# Substitutions in a minibinder against a J domain-containing protein

Our target is a J domain-containing protein from an Acidobacteriota bacterium.

Target sequence: MPTTTTNFFTDCRTIEEVKNRYRDLAKKYHSDLGGDTATMQFINAEYTEAMRRAIPAEENEYRREQANAGFEPLREAIEFAVTLPENVSVIIRGFWLWLEGETYLYKDRIKSFESADKIRFRWSKNKQSWYFAAVPSSNKSGKVYSFEEIELIYGREEITNRTRRDKLAA

Starting binder: MVIFKGKVSPEAKLLAVLITKIAEENKDAEISVTKKYLGNGLYEYQVDAYKKDGSKRTVKHESPEPMTVNVKSVKDGKVDLEIELN

Backbone model:
Amino acid sequence: MPTTTTNFFTDCRTIEEVKNRYRDLAKKYHSDLGGDTATMQFINAEYTEAMRRAIPAEENEYRREQANAGFEPLREAIEFAVTLPENVSVIIRGFWLWLEGETYLYKDRIKSFESADKIRFRWSKNKQSWYFAAVPSSNKSGKVYSFEEIELIYGREEITNRTRRDKLAA
Amino acid sequence: MVIFKGKVSPEAKLLAVLITKIAEENKDAEISVTKKYLGNGLYEYQVDAYKKDGSKRTVKHESPEPMTVNVKSVKDGKVDLEIELN
Repeated sequence: MPTTTTNFFTDCRTIEEVKNRYRDLAKKYHSDLGGDTATMQFINAEYTEAMRRAIPAEENEYRREQANAGFEPLREAIEFAVTLPENVSVIIRGFWLWLEGETYLYKDRIKSFESADKIRFRWSKNKQSWYFAAVPSSNKSGKVYSFEEIELIYGREEITNRTRRDKLAA
Repeated sequence: MVIFKGKVSPEAKLLAVLITKIAEENKDAEISVTKKYLGNGLYEYQVDAYKKDGSKRTVKHESPEPMTVNVKSVKDGKVDLEIELN
């Protein structure tokens, strides 16, 4: 296992700081005569890790802002949605709630629901689903993450949770 | 009762609300939670309520938070639940 501890991005906290530092490092080490392939390889690897760290920090701040605005309306929508029959799928994505499946039979109930903040379900023709947008579109904050950046944050993991009484008794 | 281990996030609170409310609406059901990575930095937490008549109610929460969910017990629509943020 390599033990090199050089870190070109130690004091970078935000995505912009990491990107700016990378540009400066690339100018410095790409402009050297003969090039320094080993150093650029370290810079590129550390850039990936620095972006991974920076993206979660900025995403957490953004999500905290959305939570302050959207949690209570979304909680109300969840309480409504779980009363619908099982052939209606309930899916939470961010601070939006989607009703999918055989929703036609229940459209009058869905249309009549209104949160205390006067937010209602709307129909998406393209998705053939109802959605409840507890917080407006995320792009108003000016923070946009590509799918590649999101994957760097969270990686890959599959875990099946199982709850049994015999485990609790042990 | 709901216990959070580690820092509490809005995503953990929403998942706890989802599990609690599906259990309250399905008082005789067993509750199971499955975690899957969807790609693009997102996880799916699937909550299944298995009713006595053999039917199943499924609700889902897609979140970037890597959480561990332990449903310790379910009785009469009340859950004893622990969520840990990783």

All structures and binding changes here are computed predictions, not laboratory measurements.

## 1. E25D, R57L and V69L

We begin with E25D in the binder's helix, R57L in strand 4 and V69L in strand 5. The calculation strongly disfavors this mutant, so the starting design remains our baseline.

In the baseline, binder E25 rests against target V82 and T83, while binder R57 hydrogen-bonds to the target backbone at L84 and V88. Binder V69 has no consistent partner. The mutant cannot be placed reliably on the target. Leucine cannot supply arginine's hydrogen bonds, a plausible cause, but we cannot separate the three substitutions.

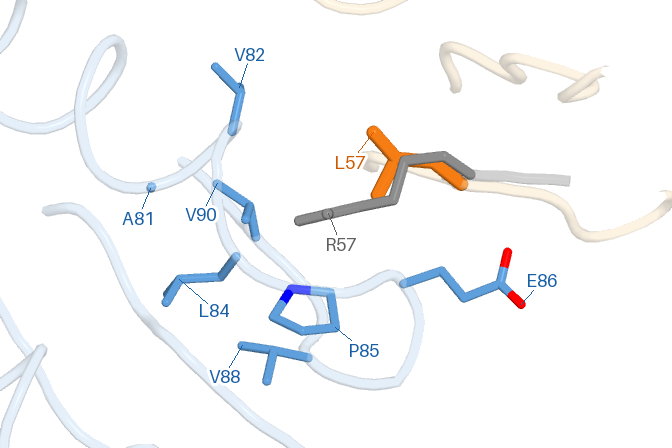
R57L near target L84, E86 and V88, with the old side chain gray, the new one orange and target residues blue. Only one of the repeated predictions is pictured each time, with dashes for its possible hydrogen bonds; the text follows the consensus of the predictions, so the two can differ.

## 2. V59K

Now take V59K, in strand 4. It is predicted to be highly deleterious, and we drop it.

The valine lies against target V90, a hydrophobic pairing. With lysine, no dependable binding mode emerges. Presumably this nonpolar spot cannot accommodate a long, charged side chain.

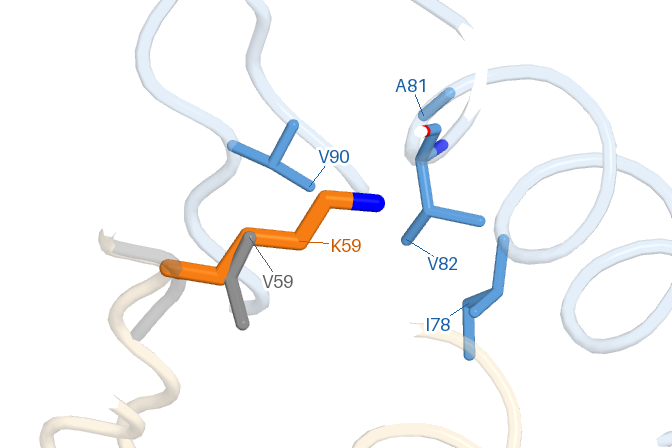
V59K beside target I78, A81, V82 and V90.

## 3. P10F

We move to the start of the helix for P10F. It is predicted to be neutral, so the baseline stands.

Proline touches target A67 and F95. Phenylalanine keeps both and adds target F71, but the binder shifts and its L14 loses target F95. Gain and loss may cancel.

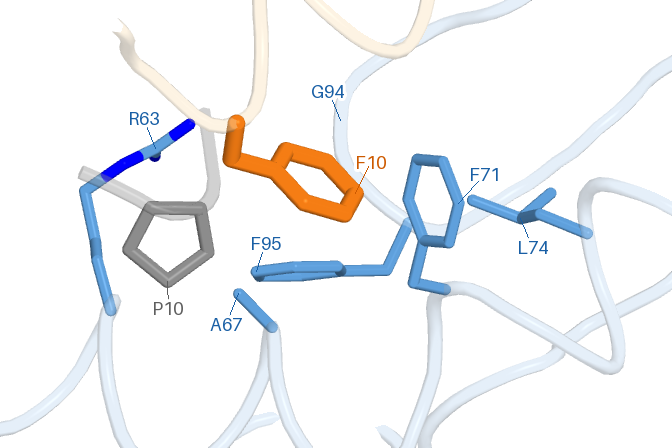
P10F with target A67, F71 and F95.

## 4. H61V

What about H61V, in strand 4? By the score it is level with the baseline, which we keep.

Either side chain contacts target I92, so that contact does not need a ring. Elsewhere, binder S55 gains a hydrogen bond to target E86, while the helix loses contacts with target I78 and V82, perhaps an even trade.

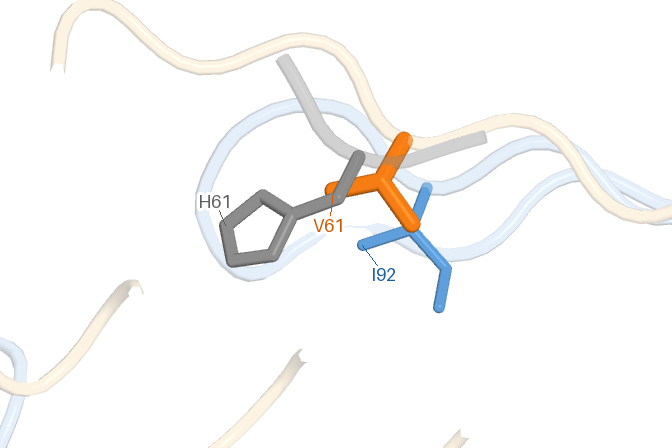
H61V next to target I92.

## 5. V59I

V59I adds a single carbon in strand 4. The mutant is inferior by the score, and valine stays.

Isoleucine still meets target V90, but the binder moves and its I22 separates from target V82. Together with the lysine result, this suggests that size matters here as well as hydrophobicity.

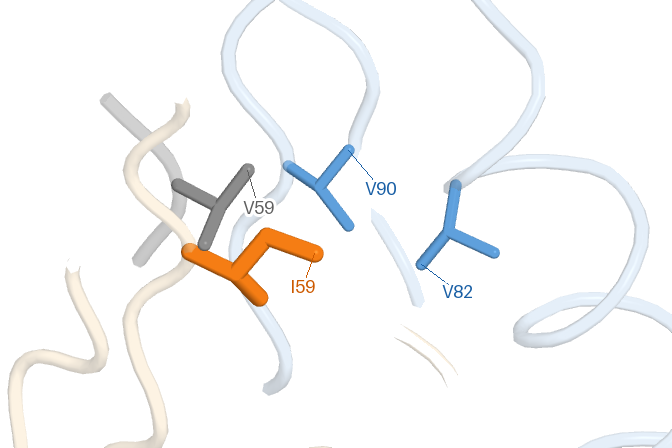
V59I near target V82 and V90.

## 6. K21Y, V33F and K36Q

Here K21Y in the helix joins V33F and K36Q in strand 2. The calculation disfavors the combination, and we set it aside.

Binder K21 forms a salt bridge with target E79. Tyrosine gives that up, hydrogen-bonding to target R75 and lying along R75, I78 and E79. The two strand positions hardly engage the target, before or after. The lost charge pair might matter, but so might extra bulk within the binder.

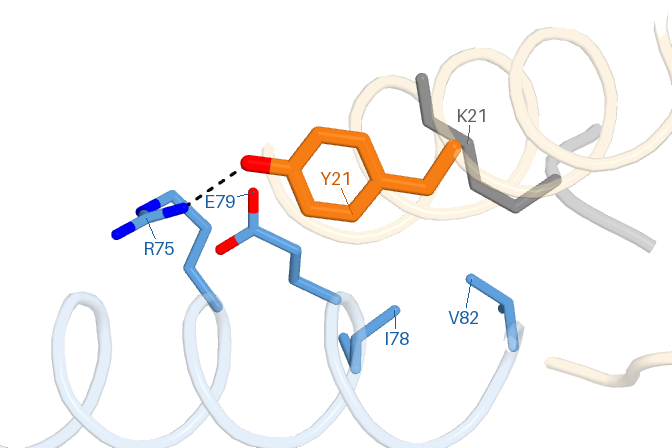
K21Y among target R75, I78 and E79.

## 7. L14A, Y43W and V59Y

This mutant carries L14A in the helix, Y43W in strand 3 and V59Y in strand 4. It is far inferior by the score and is discarded.

Binder L14 normally nestles against target F71, L74 and F95, whereas binder Y43 makes no lasting contact. We have no trustworthy mutant complex to inspect. Alanine probably leaves that hydrophobic patch underfilled, and tyrosine may crowd target V90. Either could be enough.

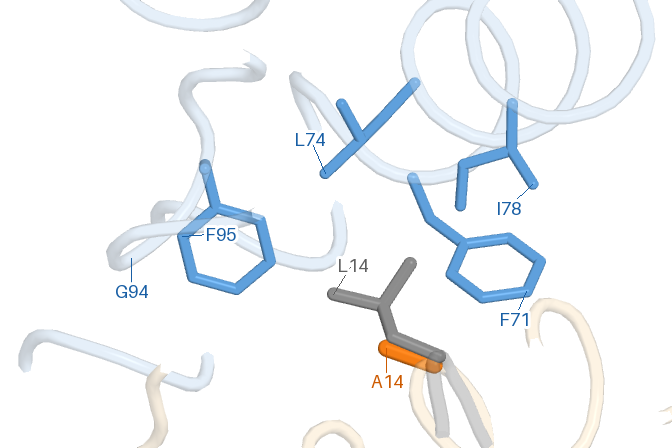
L14A facing target F71, L74 and F95.

## 8. P10K

We return to the helix's start with P10K. It is predicted to be deleterious, so proline remains.

Lysine keeps target A67 and reaches N68 and F71, but lacks the contact with target F95 that proline and phenylalanine both make. A charged side chain seems poorly suited to this aromatic surface.

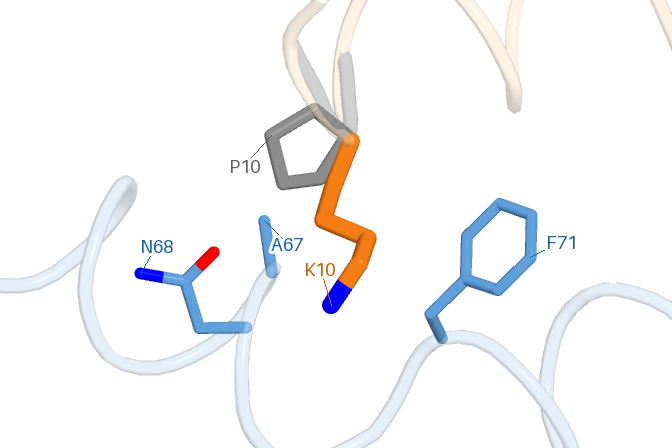
P10K with target A67, N68 and F71.

## 9. E25R

At the helix's other end, E25R reverses a charge. The calculation shows no clear preference, and the baseline holds.

Arginine leans on target V82 and T83 just as glutamate does, although binder L14 slips off target F95. Neither partner of position 25 is charged, which may explain the tolerance.

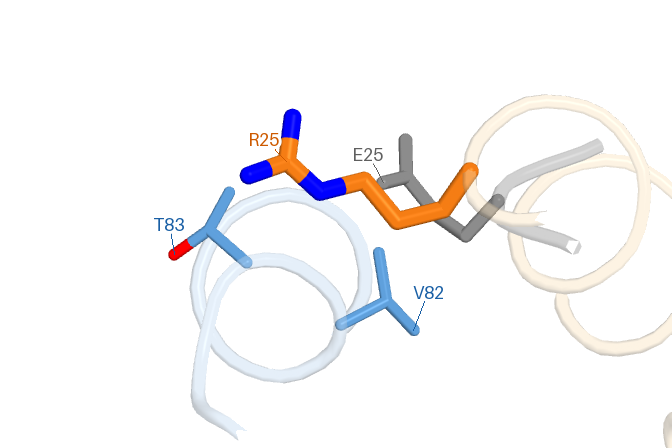
E25R against target V82 and T83.

## 10. S55Y

Next is S55Y, in strand 4. It is disfavored by the calculation and is not retained.

Both serine and tyrosine only graze target E86. The binder shifts, bringing its L42 against target R156. These contacts do not explain the decline.

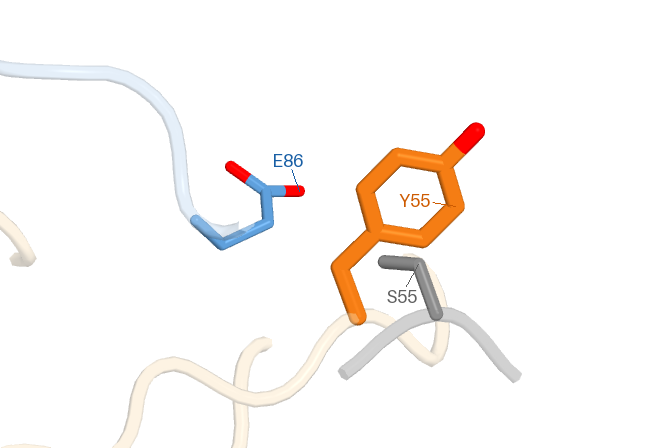
S55Y near target E86.

## 11. E11D, Y43F and R57F

Consider E11D in the helix, Y43F in strand 3 and R57F in strand 4. Together they are predicted to be severely deleterious, and we keep none.

The baseline has a salt bridge from binder E11 to target R63, which the shorter aspartate might not reach. Phenylalanine cannot reproduce binder R57's hydrogen bonds to the target backbone. Both explanations are inferences, since the mutant's placement is uncertain.

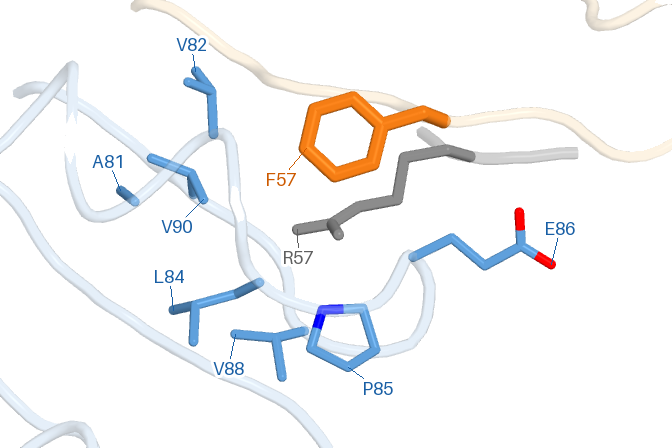
R57F beside target L84, E86 and V88.

## 12. H61Q

H61Q puts an amide side chain in strand 4. It is predicted to be beneficial, and this mutant becomes the baseline.

Glutamine sits against target I92, as histidine and valine do, so the contacts leave the gain unexplained. The binder does reposition, and a flexible side chain may help it settle.

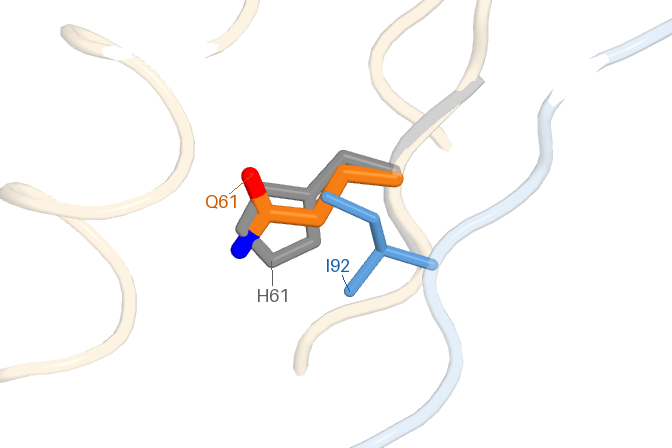
H61Q alongside target I92.

## 13. N26Y

With Q61 in place, we look at N26Y, in the loop after the helix. It is predicted to be neutral and is not carried forward.

Asparagine has no regular target partner, while tyrosine hydrogen-bonds to the backbone of target V82. Such a peripheral bond may do little more than replace one with water.

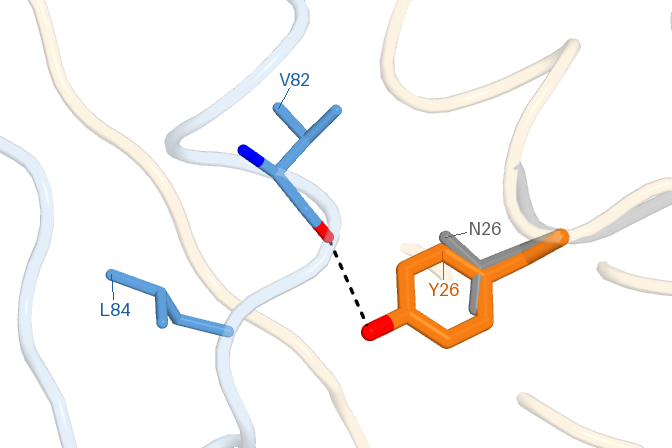
N26Y near target V82 and L84.

## 14. P64Y

P64Y alters the loop after strand 4. The mutant is comparable by the score, leaving the baseline unchanged.

In this baseline, proline merely brushes target R63. Tyrosine lies against target E151 and L152 instead. The added contact may be offset by losing proline's rigidity.

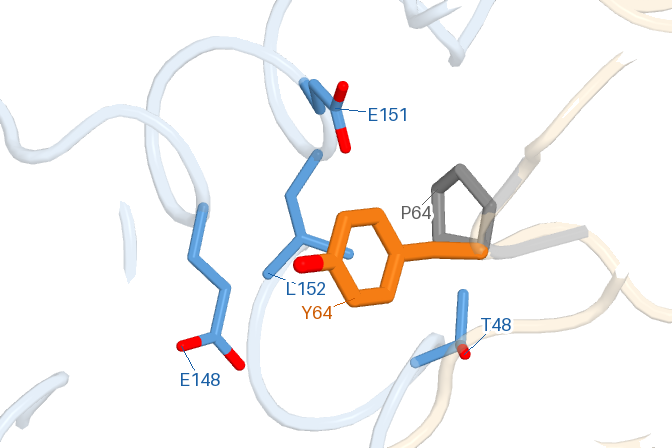
P64Y with target E148, E151 and L152.

## 15. G41P, R57L and E62R

Now G41P, in a loop, accompanies R57L and E62R in strand 4. The calculation heavily disfavors this mutant, and we leave it behind.

Binder E62 pairs with the backbone of target I92 and forms a salt bridge with target R93. Arginine would put like charges together, while R57L again removes hydrogen bonds. Binder G41 has no steady contact, though proline could strain its loop. With no convincing complex and three substitutions, we cannot assign blame.

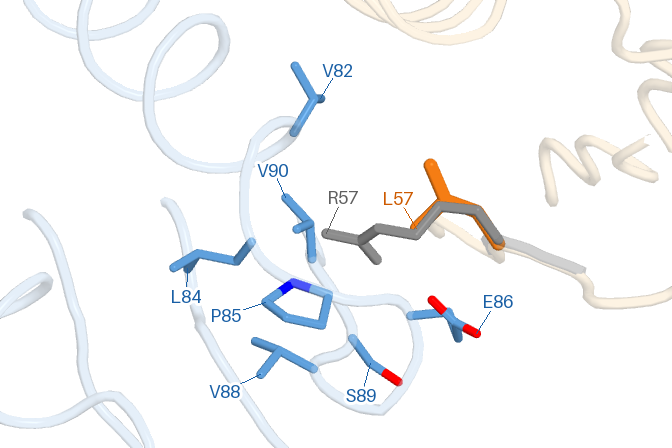
R57L near target L84, E86, V88 and V90.

## 16. E11I

Back in the helix, E11I exchanges a charge for a branched hydrocarbon. The mutant is superior by the score and becomes our baseline, retaining Q61.

The salt bridge to target R63 disappears, and isoleucine settles against target G94 and F95. As the binder shifts, its Y37 gains hydrogen bonds to target Y22 and N44. Nonpolar packing and the adjusted fit apparently outweigh the charge pair.

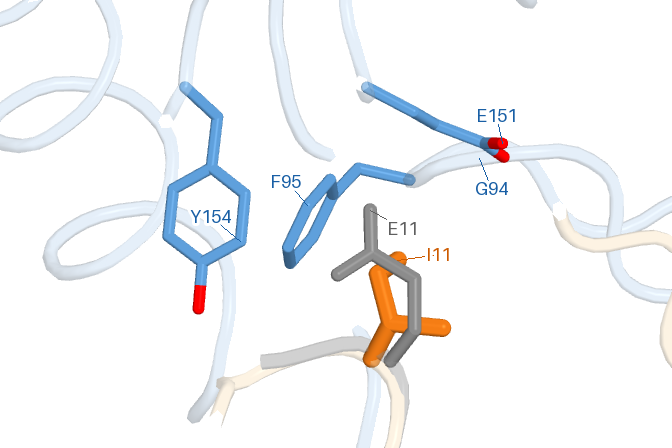
E11I with target G94, F95 and E151.

## 17. P10F, K21A and E25Y

This mutant combines P10F, K21A and E25Y along the helix. It is favored by the calculation, and all three enter the baseline.

Where proline touches only target F95, phenylalanine also reaches target A67, F71 and L74. Alanine gives up lysine's salt bridge to target E79, but removes a positive charge near target R75 and fits against E79 and V82. Tyrosine keeps glutamate's partners, target V82 and T83.

Other contacts rearrange too: binder L14 trades target F95 for I92, binder V17 gains target F71, and binder I22 and Y37 lose target V82 and Y22, respectively. Remember that P10F alone is predicted to be neutral on the starting design, so the credit belongs to the combination in this background.

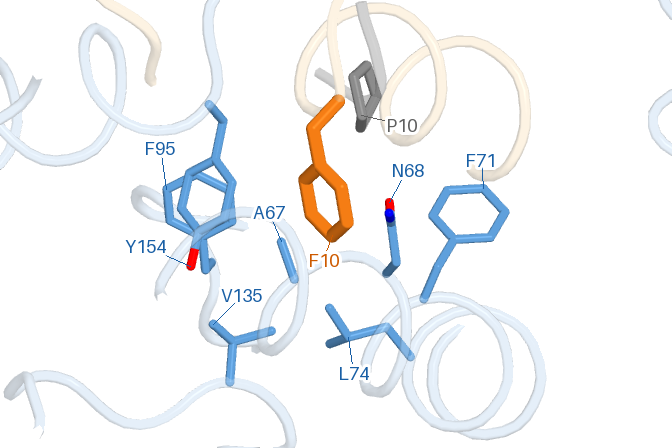
P10F among target A67, F71, L74 and F95.

## What this target asks of a binder

Mutant 17 is the best design overall, far superior to the start by the score, with a confidently predicted interface. It carries P10F, E11I, K21A, E25Y and H61Q.

Final binder: MVIFKGKVSFIAKLLAVLITAIAEYNKDAEISVTKKYLGNGLYEYQVDAYKKDGSKRTVKQESPEPMTVNVKSVKDGKVDLEIELN

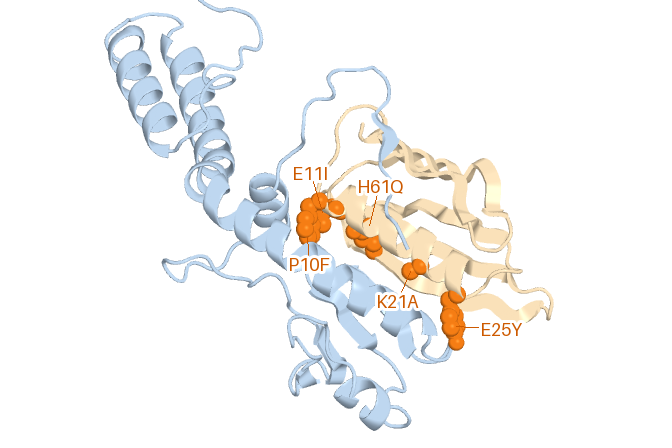
The final complex, with the target pale blue, the binder pale orange and side chains that differ from the start as orange spheres.

The predictions favor a helix with a nonpolar face. Binder F10, I11, L14, V17 and L18 cover the target's hydrophobic surface around F71, L74, I78, I92 and F95. Farther along, the binder's small A21 and aromatic Y25 meet target V82, though neither is tested alone.

They also favor a strand that pairs with the target's own, through backbone hydrogen bonds from binder K60 and E62 to target V90 and I92. Along it, the preferred binder side chains are arginine at 57 for the target backbone, compact valine at 59 for target V90, glutamine at 61 for target I92, and glutamate at 62 for target R93.

The calculations argue against lysine at binder position 10, tyrosine at 55 and larger residues at 59. Replacing binder R57, shrinking L14 or reversing E62's charge also looks risky, although that evidence comes only from combined substitutions. An extra contact at the rim is not, by itself, enough to improve predicted binding.